# Shaping a minibinder against an Asgard HTH domain

The binder covers a largely hydrophobic surface, edged with charged side chains, where helices from both ends of the target chain meet. The target is an HTH hxlR-type domain-containing protein from the Asgard group, and the binder is an 84-residue helical minibinder. Every structure and every statement about binding here comes from computational prediction, not measurement.

Target: MMKRWEHIFDCLSTKGVFRIIIYLAREENPVNFSQIDKNIPSIGKQAINTATLCLILNGLVEEKREPKHNQRLLCLTPFGRRIGQYLLGLLEIQE

Starting design: SELDKLINKAKKKVSKVLSEYQKAGGEITDDVIEAAMKQFLKAVFEIEELEKEKSPEEIKKDVKELAKKMAKALKKALAKIQAQ

Computed backbone of the complex, before any changes:
Amino acid sequence: MMKRWEHIFDCLSTKGVFRIIIYLAREENPVNFSQIDKNIPSIGKQAINTATLCLILNGLVEEKREPKHNQRLLCLTPFGRRIGQYLLGLLEIQE
Amino acid sequence: SELDKLINKAKKKVSKVLSEYQKAGGEITDDVIEAAMKQFLKAVFEIEELEKEKSPEEIKKDVKELAKKMAKALKKALAKIQAQ
Repeated sequence: MMKRWEHIFDCLSTKGVFRIIIYLAREENPVNFSQIDKNIPSIGKQAINTATLCLILNGLVEEKREPKHNQRLLCLTPFGRRIGQYLLGLLEIQE
Repeated sequence: SELDKLINKAKKKVSKVLSEYQKAGGEITDDVIEAAMKQFLKAVFEIEELEKEKSPEEIKKDVKELAKKMAKALKKALAKIQAQ
């Protein structure tokens, strides 16, 4: 059985995950996939799908459904937000 | 890519530290995982900053030393968590 942290660090090594966490940490409200794709153009849609899936499975991102239009929205979990705030600190960016 | 290989080296080092911590009787709590994630992501940030000035081939030695520094910092953080 693969250990929990092995899944987490495989995820953190995935293309674009670092940038997605930073982007979500800057956002106050949940965002959809189109917003991520628009704001991180060098990643590509397939990589965004792969990265967001691993982030959800490892408890850093949660998916919410927008009730009016059944739209998939993404935001950091409380744990993911702590990681994201740490990364923002490394970039010397403050809210 | 060459950059991916360097990041994988840091990943393997973090995993080794956590494995050794667990084998020594340490509990893999959420606090331990969080400390490890922070140290790993700091290393990724530093590797990417080095690449801005040098090619991945030119930074191999720097990345090796950075991974050792990361592992040492993580071991220190885990010791502090255990002391609580």

The binder engages through helices 1 and 2 and the loop between them. Each design is built on, and compared with, the best so far, called the reference.

## E2L/K13A/S15Y/M37K

On helix 1, E2 and K13 make no lasting contact and S15 grazes target W5. M37, on helix 2, nestles among target I8, F9, L12, L60, F79 and I83. Predicted binding is sharply reduced, and no reliable pose emerges. Burying a lysine charge is the likeliest cause, though the substitutions are not tested separately.

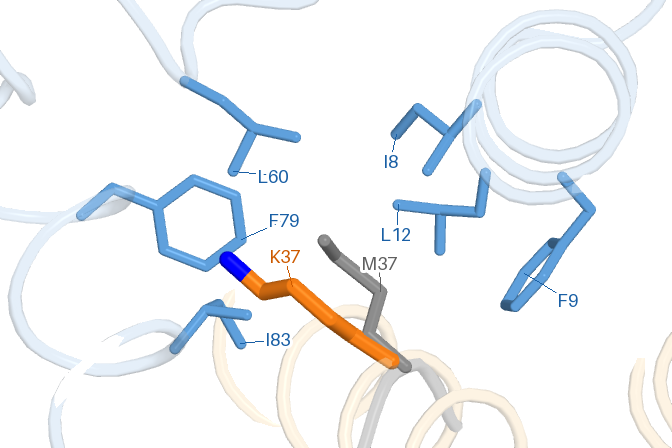
M37K laid onto the earlier pose near I8, F9, L12 and F79, with the old side chain gray, the new one orange and target residues blue. These views use one predicted model apiece and draw its polar contacts as dashes; the description keeps to bonds found in a majority of the models.

## V44I

V44, on helix 2, has no persistent partner. Isoleucine is predicted to boost binding greatly, and this design becomes the reference. I44 reaches target F18, probably because its extra carbon closes a hydrophobic gap. Binder L18 also picks up target F9.

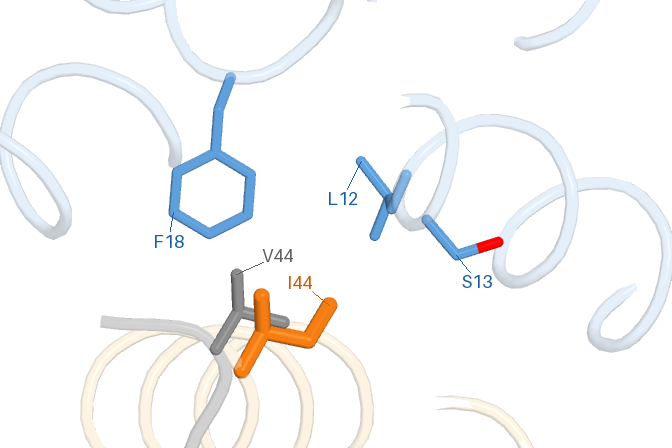
V44I with target L12, S13 and F18.

## K11M/I44V

K11, on helix 1, lies against target F9 and forms a salt bridge with D10, while I44 touches target F18. Predicted binding is greatly reduced, with no dependable pose. The starting design docks with V44, which implicates K11M: methionine keeps a long nonpolar chain but cannot pair with D10.

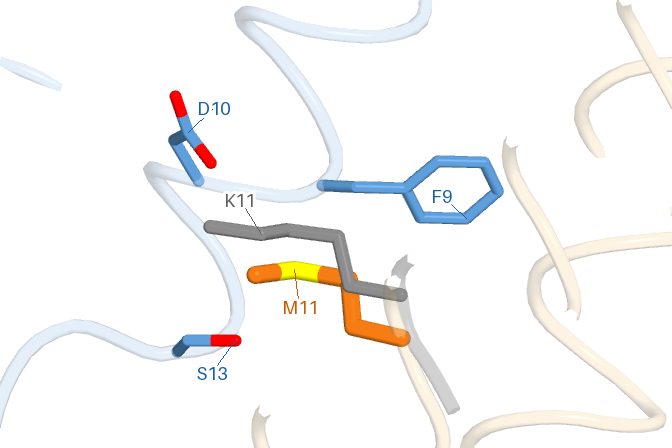
K11M with target F9, D10 and S13.

## L18F/E34Q/K38R/F45G

Binder L18 covers target W5 and F9. Along helix 2, E34 meets target F79 and R82, K38 meets Y86, and F45 rests on L90, L91 and Q94. This design is predicted to bind far more weakly. It docks differently, with Q34 on target S13 and F18, and R38 on F9. Losing the R82 salt bridge and the F45 ring together may release the original pose.

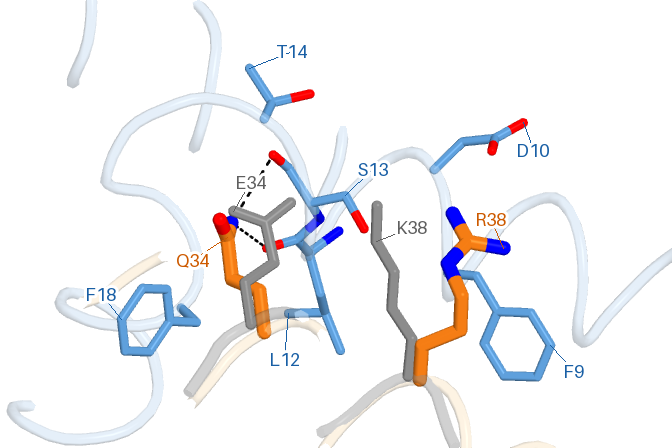
E34Q and K38R near target F9, S13 and F18, with the old binder laid onto the new pose.

## S19T/D30N/F40Y/K42A

S19 brushes target W5. On helix 2, D30 pairs with target R4, F40 lies on F9, L12 and S13, and K42 leans on L90. The set is predicted to diminish binding substantially. N30 still hydrogen-bonds to R4, but Y40 retains only F9 and A42 loses L90. Thinner hydrophobic packing is a plausible explanation.

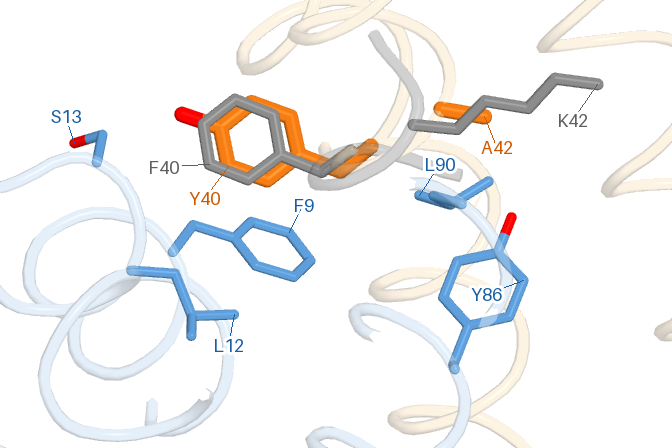
F40Y and K42A with target F9, L12, S13, Y86 and L90.

## M37I

M37 fills the target pocket lined by I8, L12, L60, F79 and I83. With isoleucine, predicted binding is reduced. I37 keeps the other contacts but misses L60, suggesting that a shorter, branched side chain cannot reach as deep.

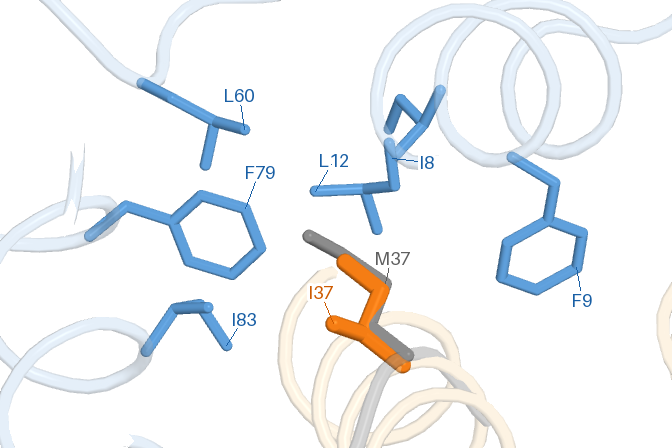
M37I with target I8, L12, L60, F79 and I83.

## E34D/I44H

E34 touches target F79 and forms a salt bridge with R82, and I44 sits against F18. The pair is predicted to bind much more weakly and has no settled pose. Aspartate may be too short for R82, or histidine too polar for F18.

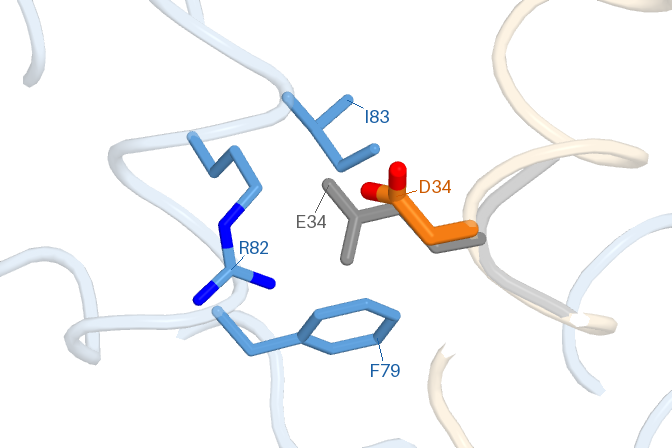
E34D with target F79, R82 and I83.

## K5E/S15L/Q22E/D30A

K5 is clear of the target, and S15 only skims target W5, E6 and F9. Q22, also on helix 1, touches W5 and hydrogen-bonds to K3, while D30 pairs with R4. Predicted binding is improved, and all four substitutions are carried forward. L15 now packs against W5, E6 and F9, E22 forms a salt bridge with K3, and E5 and A30 have no partners. The added packing and new charge pair probably outweigh the lost R4 bridge.

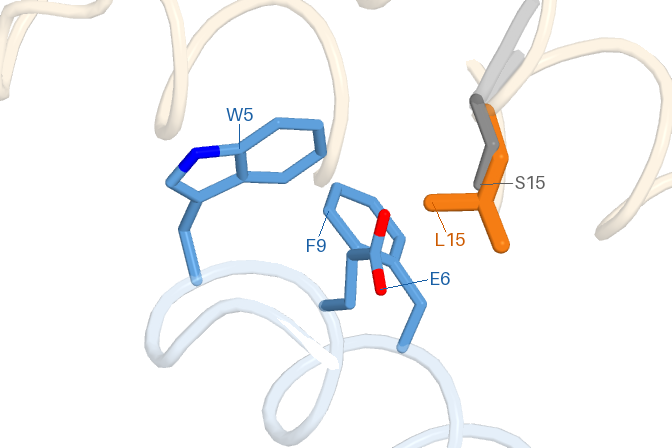
S15L with target W5, E6 and F9.

## S19H/E48Y

Neither S19 on helix 1 nor E48 on helix 2 holds a contact in the reference. Together the substitutions are predicted to boost binding, giving a new reference. H19 lies on target W5 and hydrogen-bonds to E6, while Y48 joins I44 against target F18. Both rings extend the interface over aromatic residues, and either could account for the gain.

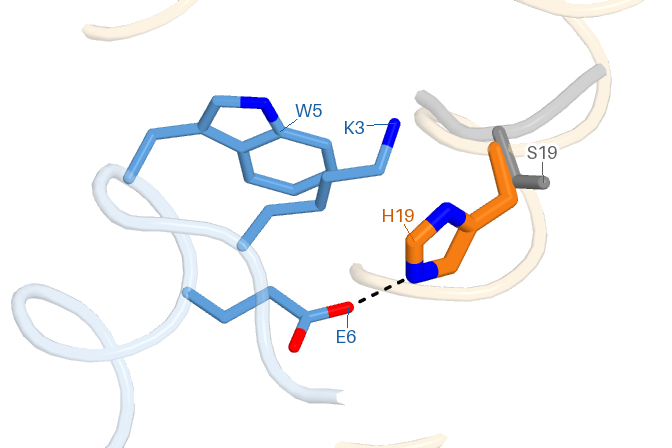
S19H with target K3, W5 and E6.

## I44Y

I44 shares target F18 with Y48. The tyrosine design is predicted to bind more weakly. Y44 still touches F18, but Y48 no longer does, and binder I7 and F40 lose target S13. The larger ring seems to crowd out neighboring contacts.

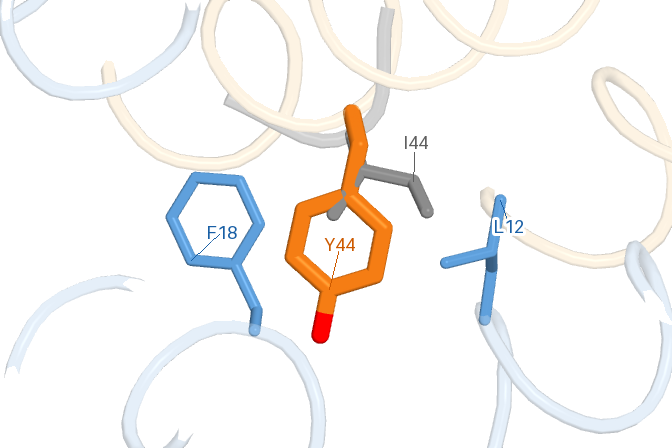
I44Y with target L12 and F18.

## K38W

K38 lies along target Y86, with a backbone hydrogen bond between them. Tryptophan is predicted to diminish binding markedly. W38 touches target R82, I83 and Y86, but the hydrogen bond disappears, M37 loses I8 and L60, and E34 loses F79. The bulky indole probably props helix 2 away from the pocket.

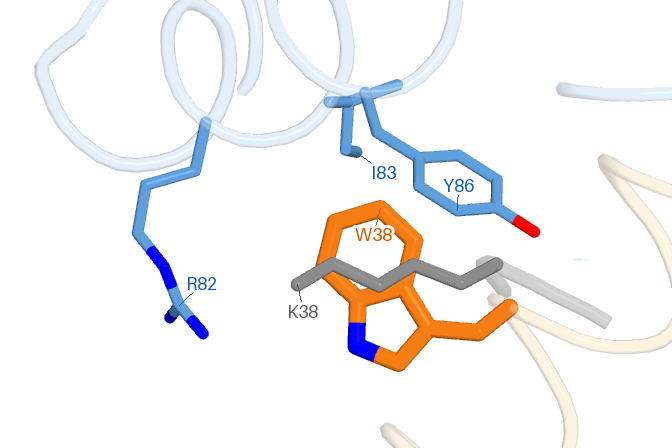
K38W with target R82, I83 and Y86.

## L41I

L41, on helix 2, sits between target L12 and L87. Predicted binding is reduced with its isomer. I41 adds target F18 and Y86, yet F40 loses S13 and Y48 loses F18. Branching near the backbone may disturb how the helix seats.

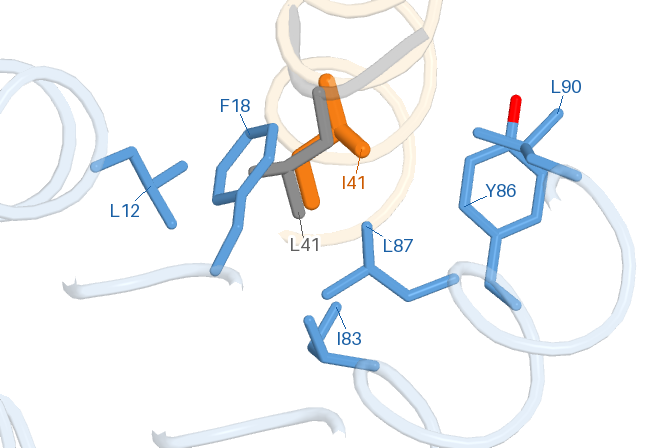
L41I with target L12, F18, Y86 and L87.

## L15V/E22K/L41Y/E49K

L15 covers target W5, E6 and F9, E22 pairs with K3, L41 contacts L12 and L87, and E49 grazes Q94. This combination is predicted to bind far more weakly. V15 loses E6, K22 loses the salt bridge, and K49 settles against Q94. Y41 reaches target F18, I21 and I83 and hydrogen-bonds to the L12 backbone, but I44 leaves F18. Crowding and the charge reversal beside K3 may both contribute.

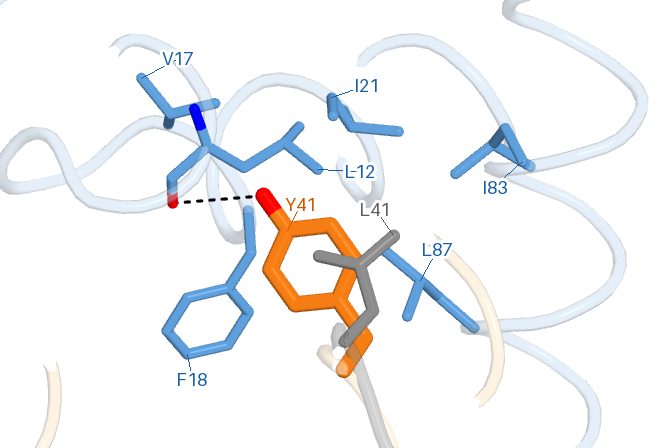
L41Y with target L12, F18, I21, I83 and L87.

## K11D/K38L/L41F/F45I

K11 engages target F9 and D10, K38 engages Y86, L41 touches L12 and L87, and F45 spans F18, L90, L91 and Q94. Predicted binding is severely reduced, leaving no trustworthy pose. D11 would face a like charge in D10, but three other interface residues change with it.

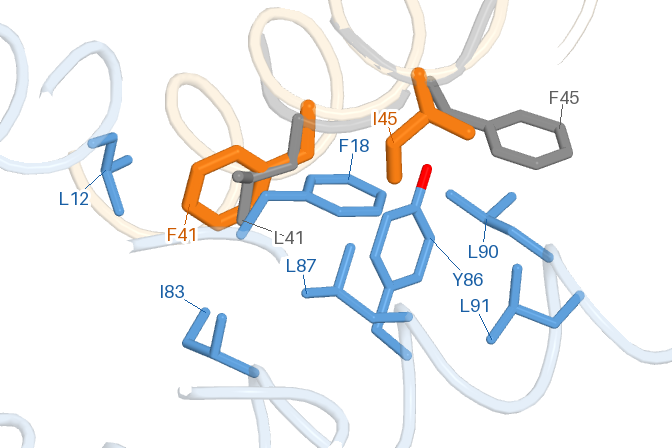
L41F and F45I laid onto the earlier pose near target L12, F18, L87, L90 and L91.

## M37F/F45Y

M37 occupies its pocket, and F45 covers target F18, L90, L91 and Q94. These substitutions are predicted to diminish binding greatly, and the model finds no convincing pose. A rigid ring may not fit the pocket, or the added hydroxyl may sit poorly among leucines.

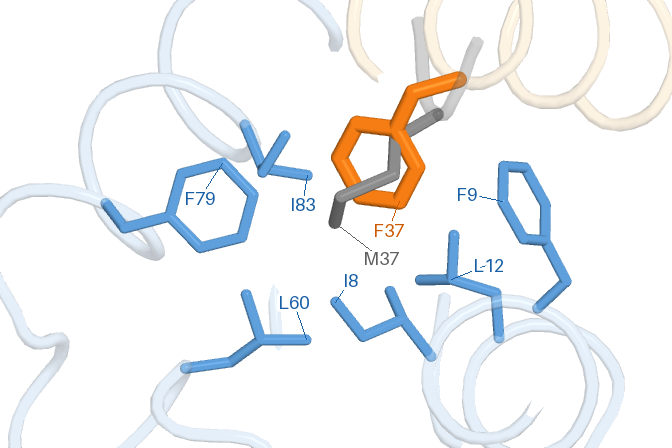
M37F with target I8, F9, L12, L60, F79 and I83.

## K11R/I28V/K38W/F40M

K11 contacts target F9 and D10, I28 in the loop touches W5, K38 meets Y86, and F40 covers F9, L12 and S13. The design is predicted to bind much more weakly, without a credible pose. K38W is costly alone and probably contributes, leaving the other substitutions unresolved.

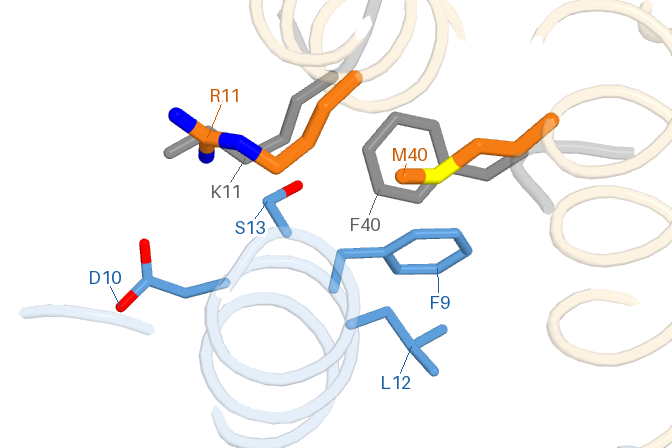
K11R and F40M with target F9, D10, L12 and S13.

## The resulting design

The best design carries K5E/S15L/S19H/Q22E/D30A/V44I/E48Y. It is predicted to bind far more tightly than the starting design, and its interface is modelled with confidence.

Final design: SELDELINKAKKKVLKVLHEYEKAGGEITADVIEAAMKQFLKAIFEIYELEKEKSPEEIKKDVKELAKKMAKALKKALAKIQAQ

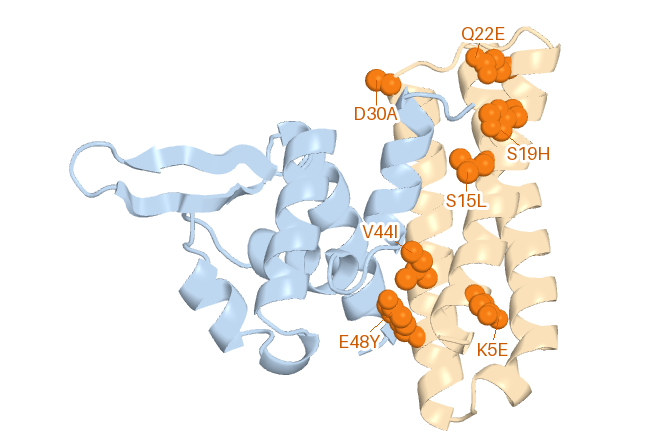
The whole final complex, with the target pale blue, the binder pale orange and side chains that differ from the start as orange spheres.

## What this target wants from a binder

The predictions favor a closely fitted hydrophobic core on binder helix 2: a long, flexible methionine at 37 reaching target L60, leucine at 41, and isoleucine at 44 against target F18. The best design also keeps phenylalanines at 40 and 45, although neither is varied alone.

Around that core, they favor covering the target's aromatic rings. Binder L15, L18, H19, I28 and I33 surround target W5, and Y48 adds to the cover on F18. The favored design pairs charges at the rim, with binder K11, E22 and E34 facing target D10, K3 and R82, and lays a slender lysine at 38 along target Y86.

They disfavor removing the positive charge at 11, branching near the backbone at 37 or 41, and large rings at 38 or 44. A side chain that gains contacts of its own can still lower predicted binding when its neighbors lose theirs.